Researcher: The target is an exosome protein from archaea, and the sequence may cover only one domain of it. The binder is a 63-residue minibinder.
Target sequence: MTHQPFRGLVGLHRISWRATATALSNLDAIADGLAWLVGDPDEVELDRTASYHGPEVVLIDARTTNKKRALASLARLGEHNIQHLLASLEQRLDEQHVLHFRLELNALVDGEVVLAETSGTSTVKGQAKFEVYPGQPAADQIHDTIDIALNMAKEKGRDGA
Starting binder sequence: SQEVIRSFLEFHIDYLENPSKKRGKDDMKPIAKRFYERYKKAFPEFSEENKRLFLELEELLKQ

Predicted complex (target, then binder):
Amino acid sequence: MTHQPFRGLVGLHRISWRATATALSNLDAIADGLAWLVGDPDEVELDRTASYHGPEVVLIDARTTNKKRALASLARLGEHNIQHLLASLEQRLDEQHVLHFRLELNALVDGEVVLAETSGTSTVKGQAKFEVYPGQPAADQIHDTIDIALNMAKEKGRDGA
Amino acid sequence: SQEVIRSFLEFHIDYLENPSKKRGKDDMKPIAKRFYERYKKAFPEFSEENKRLFLELEELLKQ
């Protein structure tokens, strides 16, 4: 009871989703996809800036520091994708405890969540920062947090027909 | 996937049915209408549940 009130709580600190597009892209569709991913249309921001050597670039960003929303956002990847992230965790996790991954942008706009293995054009960059406390291995804590998101994804998948 | 499409439909229906959830100034109705028009041609490929949700979204947009 007095042991582990706040030091035993681990989770996501934040999650962010970012897409880079040109003014010729379907910006409304991309913004709608990011709104769905983060779970709140009010968290989507567009920033139009000129490329130094090309056409205008539009940055579309959605992020949340609400721990429950961040975890639900990660769970929206779905069971298969989360299992893939677990299998490749070592390659995707940086020294700051941020999980890095990309989604196929065209798939998202078409209502499918598909992990992309290459950076660059036509992807959504996802970044999830984990809470990690001293006294236990960081990898174990992060794995436990991702397992919670996996269970959330399994429960939501069962709500369908 | 049909599960993702269902989640998109439910997301838009929820905000149309519960407008007080939206904190920003922008009305969700134009956003939901553009979503509806984007997915309209995919309607024949929807699951039966998603067809019902899409028609529910359509009815909400008429109001």
């Amino acid at each position: 009871m007095t042991h582990q009130p706040f030091r035993g709580l681990v989770g996501l600190h934040r999650i962010s989703w970012r897409a880079t597009a040109t003014a010729l892209s379907n910006l409304d569709a991309i913004a709608d996809g990011l709104a769905w991913l983060v779970g709140d249309p009010d968290e989507v921001e567009l920033d139009r800036t000129a490329s130094y050597h090309g056409p205008e670039v539009v940055l579309i960003d959605a992020r949340t520091t609400n721990k429950k929303r961040a975890l639900a956002s990660l769970a929206r990847l779905g069971e298969h994708n989360i299992q893939h992230l677990l299998a490749s965790l070592e390659q995707r996790l940086d020294e700051q405890h941020v999980l890095h991954f990309r989604l196929e942008l065209n798939a998202l706009v078409d209502g499918e969540v598909v992990l992309a293995e290459t950076s660059g054009t036509s992807t959504v960059k996802g970044q999830a920062k984990f809470e990690v406390y001293p006294g236990q291995p960081a990898a174990d804590q992060i794995h436990d947090t991702i397992d919670i998101a996996l269970n959330m994804a399994k429960e939501k998948g069962r709500d369908g027909a | 996937s049909q599960e993702v499409i269902r989640s998109f439909l439910e997301f838009h229906i929820d905000y149309l049915e519960n407008p007080s959830k939206k904190r920003g100034k922008d009305d969700m109705k134009p956003i939901a209408k553009r979503f509806y028009e984007r997915y309209k041609k995919a309607f024949p490929e929807f699951s039966e549940e998603n067809k019902r949700l899409f028609l529910e979204l359509e009815e909400l947009l008429k109001q």
Where does the binder sit?

Modeller: Mostly on the target's D28 to D42 stretch, which mixes acidic residues (D28, D32, D40, D42) with nonpolar ones (A29, A35, W36, P41). The site also takes in target L108 to V113 and the K156 to G160 end. Binder helix 1 brings V4, S7, F8 and F11 to target W36, while H12 hydrogen-bonds to target D32. Binder helix 2 brings R34 to target D28, R38 to target D32 and Y39 to target V109, D110 and G111. In the loop between those helices, R23 forms a salt bridge with target D42. The structures are computed, and every effect I report rests on how a structure prediction model scores the interface, not on a measurement.

Researcher: Start with H12→N/K22→H. What do the old residues do?

Modeller: H12, on helix 1, hydrogen-bonds to target D32. K22, in the loop, only grazes target D42. The double mutant is expected to be a weaker binder, so the starting design remains the working design. Neither new side chain is placed with confidence. One possible reason is that histidine usually carries less positive charge than lysine, which suits an acidic neighbour less well, but the two mutations can't be separated.

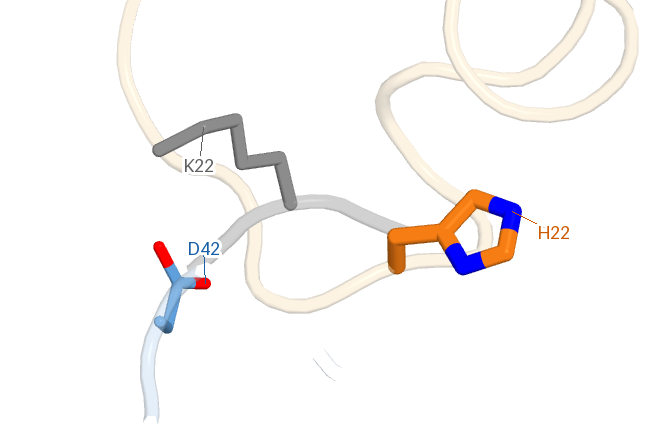
Close-up of K22→H near target D42, with the variant laid onto the earlier design's pose; the old side chain is gray, the new one orange and the target's residue blue. Throughout, dashed lines are the polar contacts of just the one model drawn; the description keeps to bonds found in a majority of the models.

Researcher: Next is F11→P/Y39→N. Both old residues are aromatic.

Modeller: Yes. F11 lies on helix 1 against target A35, W36, G39 and P41. Y39, on helix 2, covers target D110, and its side chain hydrogen-bonds to the backbone of target V109 and G111. The modelled interface deteriorates, and the working design is unchanged. The model gives no dependable position for P11 or N39. Losing two aromatic side chains at once probably strips away nonpolar cover, though the share of each is unknown.

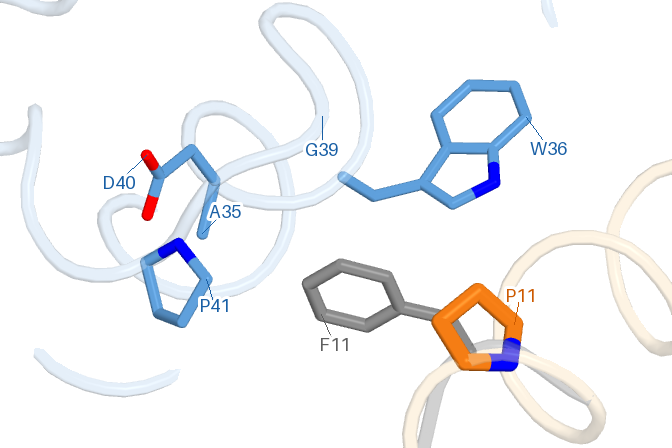
Close-up of F11→P beside target A35, W36, G39, D40 and P41, with the variant laid onto the earlier design's pose.

Researcher: What about R23→M/R34→K/Y39→F? It touches two salt bridges.

Modeller: It does: R23 pairs with target D42, and R34 pairs with target D28 while also resting against it. Y39 has the contacts just described. Predicted affinity is far higher, and this triple mutant becomes the working design. M23 gives up the salt bridge and lies against target P41. K34 keeps both of R34's contacts with target D28. F39 loses the side chain's hydrogen bonds but covers target D110 and G111. A plausible reading is that nonpolar contact repays the lost polar contacts, but the three mutations arrive together and none can claim the gain.

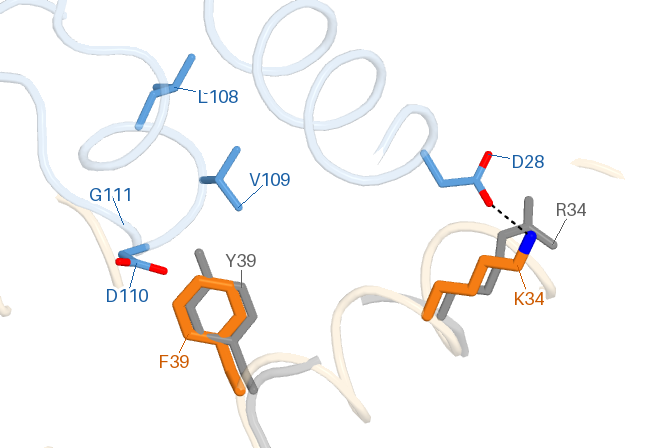
Close-up of Y39→F and R34→K with target D28, L108, V109, D110 and G111.

Researcher: Now K22→A/F35→L, in that new background.

Modeller: Here K22 rests against target D42, and F35, on helix 2, makes only slight contact with target D32. This mutant is predicted to be severely damaging, and it is not carried forward. A22 merely grazes target D42, while L35 touches target D32 as lightly as F35 did. Removing a positive charge beside an acidic residue may contribute, but such small contact changes don't account for so large a drop.

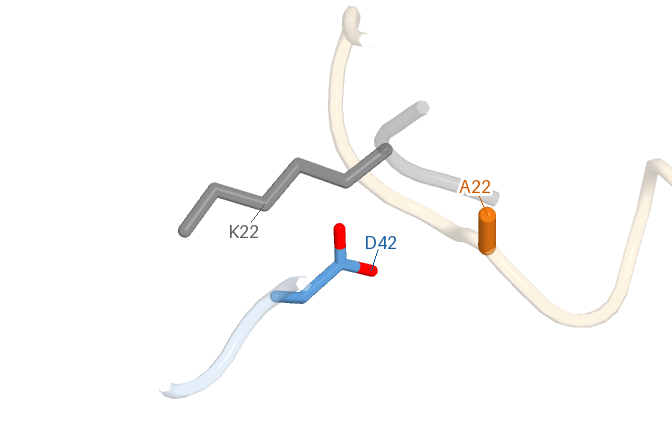
Close-up of K22→A near target D42, with the old binder laid onto the new pose.

Researcher: F39→T is a single mutation, so it should be easier to read. What happens when the ring goes?

Modeller: F39 covers target D110 and G111 from helix 2. The mutation is expected to hurt badly, and the working design keeps F39. T39 has no reliable placement against the target. Threonine is smaller and lacks an aromatic ring, so it likely covers this patch poorly. Because nothing else changes, the loss does belong to this position.

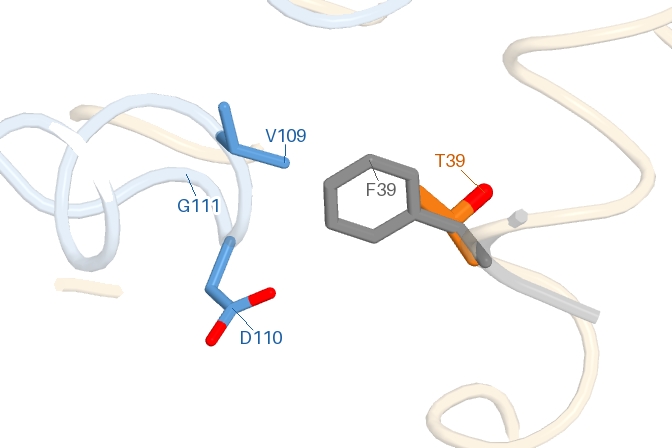
Close-up of F39→T with target V109, D110 and G111.

Researcher: Another single mutation: F8→M on helix 1, where the old ring lies against target W36.

Modeller: That one is predicted to be advantageous, and M8 enters the working design. M8 still packs against target W36 and also reaches target G111. Methionine is nonpolar like phenylalanine but has a slimmer, unbranched side chain, which may let it serve both residues.

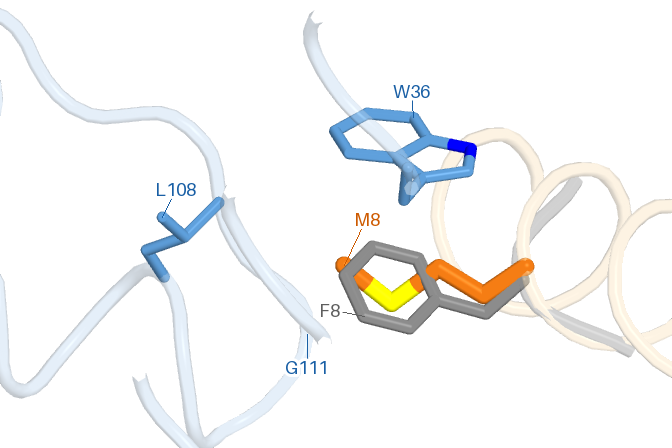
Close-up of F8→M with target W36, L108 and G111.

Researcher: S20→T looks conservative. Does the loop notice?

Modeller: S20 hydrogen-bonds to target D42. The swap is predicted to be tolerated, with about the same affinity, so the working design stays put. Yet T20 has no lasting contact with the target. Binder I5 also loses its packing on target G111, and K22 loses a backbone hydrogen bond to target D42. The contacts don't explain why so little changes; perhaps the S20 hydrogen bond adds little by itself.

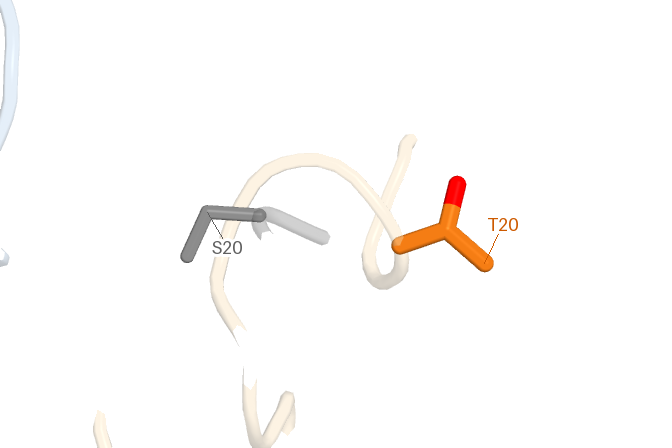
Close-up of S20→T, with the old binder laid onto the new pose; no target residue is close enough to be drawn.

Researcher: Then S1→H/M8→Y/F39→Y, which puts a hydroxyl back at position 39.

Modeller: S1 pairs backbone to backbone with target G111, M8 lies on target W36 and G111, and F39 covers target D110 and G111. The triple mutant is expected to be a much weaker binder and is set aside. None of the three new residues settles into a trustworthy position. Tyrosine is bulkier than methionine and more polar than phenylalanine, which may suit these nonpolar contacts less, but no single mutation can be blamed.

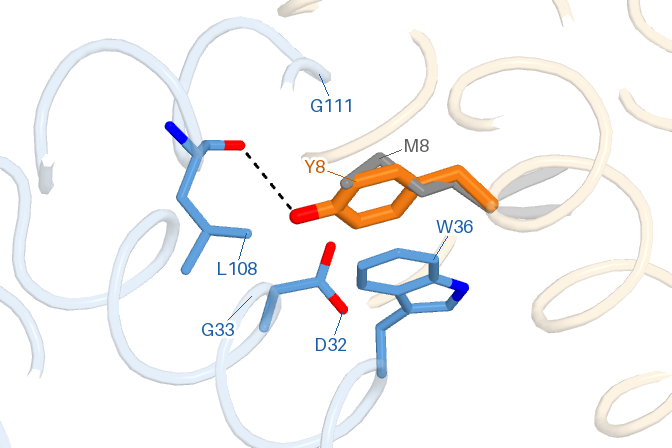
Close-up of M8→Y with target D32, G33, W36, L108 and G111.

Researcher: Position 8 again, alone: M8→R. With target D32 nearby, could a positive charge pay off?

Modeller: M8 starts with its nonpolar contacts to target W36 and G111. Despite the nearby acid, predicted affinity is lower, and M8 stays. R8 does form a salt bridge with target D32, rests on target W36 and hydrogen-bonds to the backbone of target L108. Meanwhile, binder I5 comes off target G111 and H12 loses its packing on target D32. Placing a charge where a nonpolar side chain sat may cost more than the new polar contacts return.

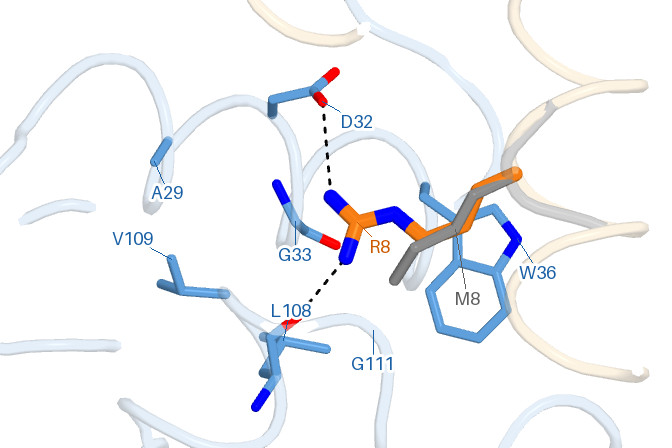
Close-up of M8→R with target A29, D32, G33, W36, L108, V109 and G111.

Researcher: How does F11→Y/P30→V fare? F11 holds the target A35, W36, G39 and P41 patch.

Modeller: And P30, on helix 2, has no steady contact with the target. The modelled interface improves, and both mutations join the working design. Y11 keeps all four of F11's contacts, while V30 still has none. Elsewhere, binder Y15 now packs on target D40, and K21 gains a backbone hydrogen bond to target D42. Tyrosine keeps the aromatic ring, which fits the preserved contacts, but the gain can't be divided between the two mutations.

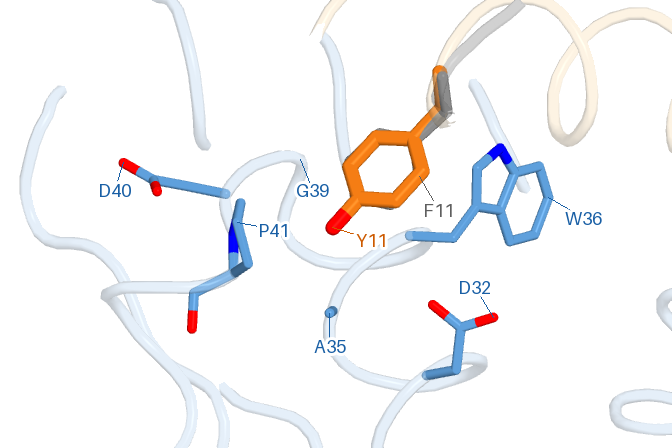
Close-up of F11→Y with target D32, A35, W36, G39, D40 and P41.

Researcher: Try S1→Y/M8→V/S20→E.

Modeller: The old residues are S1, paired through its backbone with target G111; M8, on target W36 and G111; and S20, hydrogen-bonded to target D42. This combination is predicted to be highly damaging, so all three stay as they were. The new residues have no confident positions. E20 would bring a negative charge towards acidic target D42, a likely source of repulsion, but the other two mutations may matter as much.

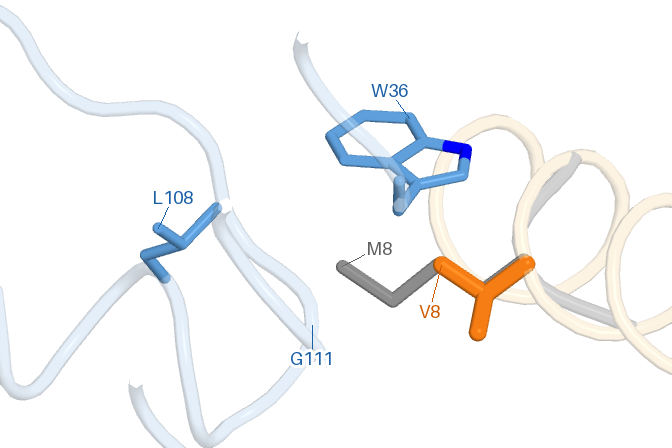
Close-up of M8→V with target W36, L108 and G111, with the variant laid onto the earlier design's pose.

Researcher: And V4→Y/S7→H/R38→E? That reverses a charge on helix 2.

Modeller: R38 rests on target A29 and forms a salt bridge with target D32. On helix 1, V4 packs against target W36, G111 and V113, while S7 hydrogen-bonds to target W36 and lies against it. The mutant is expected to be a far weaker binder, and the working design is kept. Again, no replacement is confidently placed. Glutamate at 38 would probably repel target D32, though the larger side chains at 4 and 7 could also be at fault.

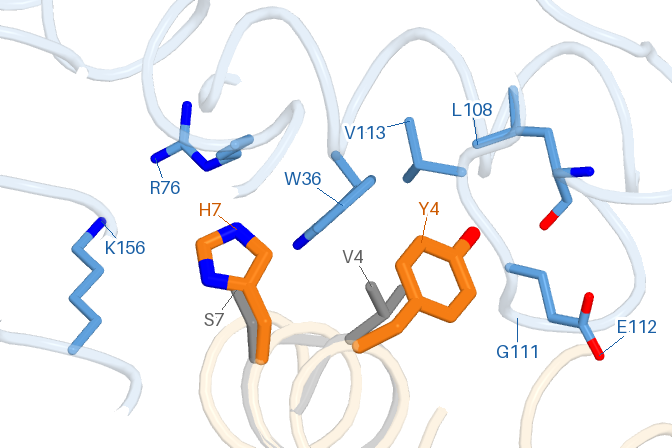
Close-up of V4→Y and S7→H with target W36, R76, L108, G111, E112, V113 and K156, with the variant laid onto the earlier design's pose.

Researcher: Methionine suits position 8. Does it suit position 11, in Y11→M/S20→N?

Modeller: Y11 packs on target A35, W36, G39 and P41, and S20 hydrogen-bonds to target D42. Together, the mutations are expected to hurt, and neither is adopted. M11 keeps target A35 and W36 but loses G39 and P41, while N20 finds no stable partner. Binder R6 also leaves target G160, and Y15 loses its contact with target D40 and its hydrogen bond to the backbone of target G39. Methionine has no aromatic ring to cover the patch, a plausible reason, though N20 may share the blame.

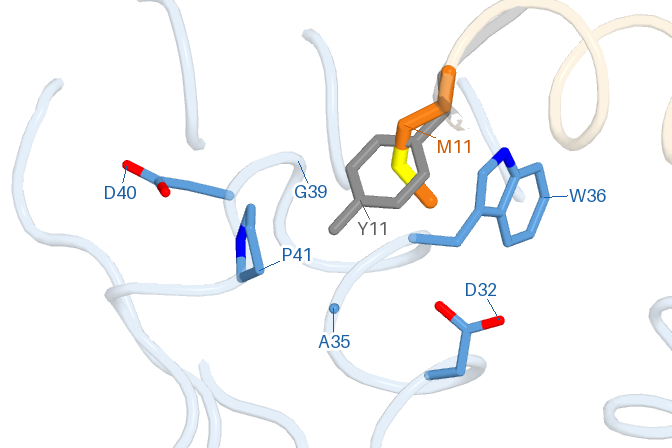
Close-up of Y11→M with target D32, A35, W36, G39, D40 and P41.

Researcher: I5→V/E49→A is at the fringe. Does it register?

Modeller: I5, on helix 1, brushes target G111, and E49, on helix 3, brushes target G160. The pair is predicted to be tolerated, with no clear change, and is not carried forward. V5 keeps the faint contact, and A49 has none. Binder Y15 also loses its packing on target D40. With such slight contacts at stake, a small effect is unsurprising.

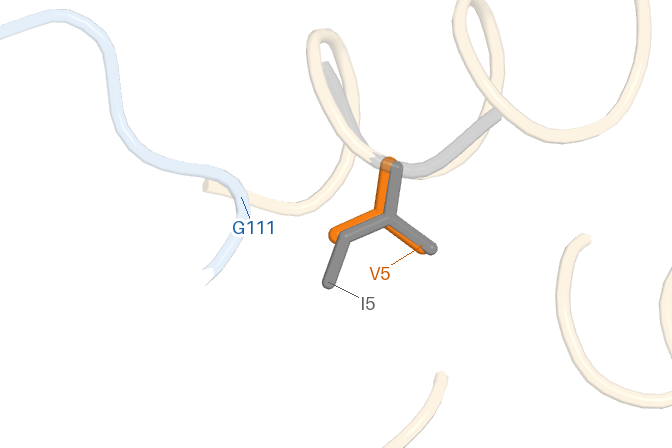
Close-up of I5→V with target G111.

Researcher: E3→N removes a negative charge near the target's K156 end. Is that felt?

Modeller: Hardly. E3 makes only faint contact with target G157, and predicted affinity is about the same with asparagine. The working design keeps E3. N3 lightly touches target K156 and G157, so the charge probably contributes little here.

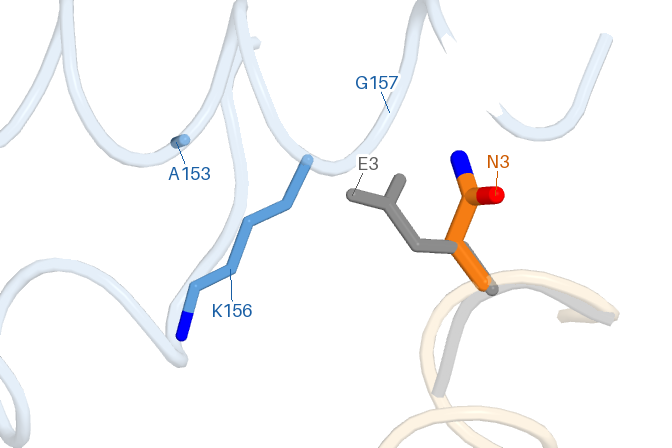
Close-up of E3→N with target A153, K156 and G157.

Researcher: What of S7→N/S20→G/R38→V?

Modeller: S7 binds and packs on target W36, S20 hydrogen-bonds to target D42, and R38 holds target A29 and D32. The modelled interface deteriorates sharply, and the mutant is rejected. N7 keeps both of S7's contacts. G20 only skims target D42, V38 only skims target V109, and the backbone pairing between S1 and target G111 disappears. Uncharged valine can't form R38's salt bridge, a likely part of the loss, but the mutations aren't separated.

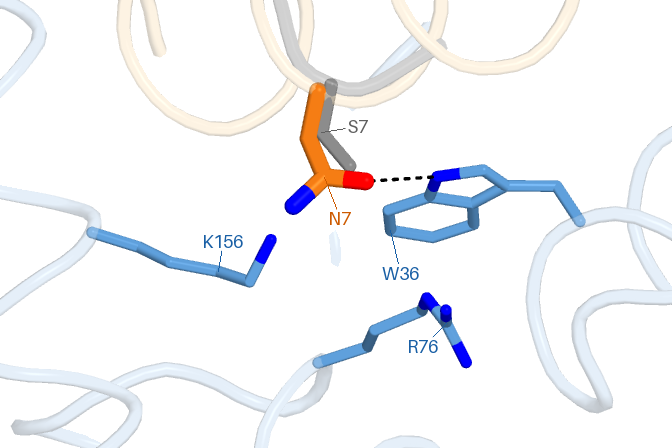
Close-up of S7→N with target W36, R76 and K156.

Researcher: Which design stands at the end?

Modeller: The one that took in F11→Y/P30→V. It differs from the start by F8→M, F11→Y, R23→M, P30→V, R34→K and Y39→F, and is expected to be a far stronger binder than the starting design. Its interface is modelled with confidence, but whether it really binds is unknown.
Final binder sequence: SQEVIRSMLEYHIDYLENPSKKMGKDDMKVIAKKFYERFKKAFPEFSEENKRLFLELEELLKQ

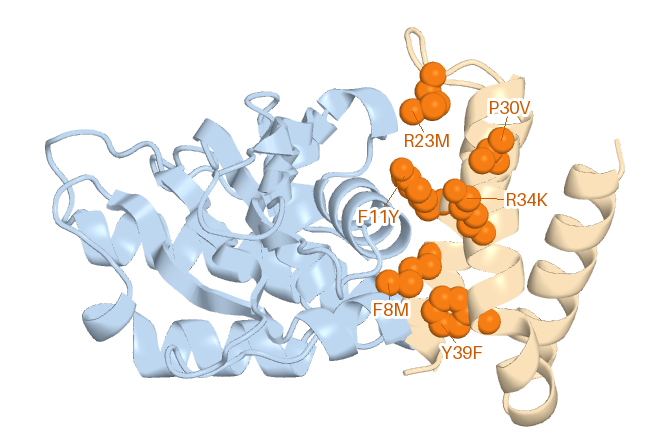
The whole final complex, with the target pale blue, the binder pale orange and the side chains that differ from the start shown as orange spheres.

Researcher: What does this target want from a binder, then?

Modeller: The predictions favor nonpolar cover framed by positive charge. At binder position 8, near target W36 and G111, they favor methionine: phenylalanine and arginine each do worse in direct comparison. At 39, over target D110 and G111, phenylalanine clearly beats threonine. Its edge over tyrosine is less certain, because those two are only compared alongside other mutations.

Position 11 seems to want an aromatic ring against target A35, W36, G39 and P41. Proline and methionine both appear in weaker mutants, but never alone.

For the acidic residues, keep a positive side chain at 34 for target D28, where arginine and lysine both form the salt bridge. Keep arginine at 38 for target D32, and preferably lysine at 22 beside target D42. The evidence at 38 and 22 comes only from combined mutations. Avoid adding negative charge near these acids, and don't assume a new salt bridge repays lost nonpolar contact, as M8→R shows.

V4, S7, H12 and the backbone of S1 also hold contacts worth preserving, though none is tested alone. Positions 3, 5 and 49 look more forgiving. So does 20 when serine becomes threonine, but that doesn't clear every replacement there.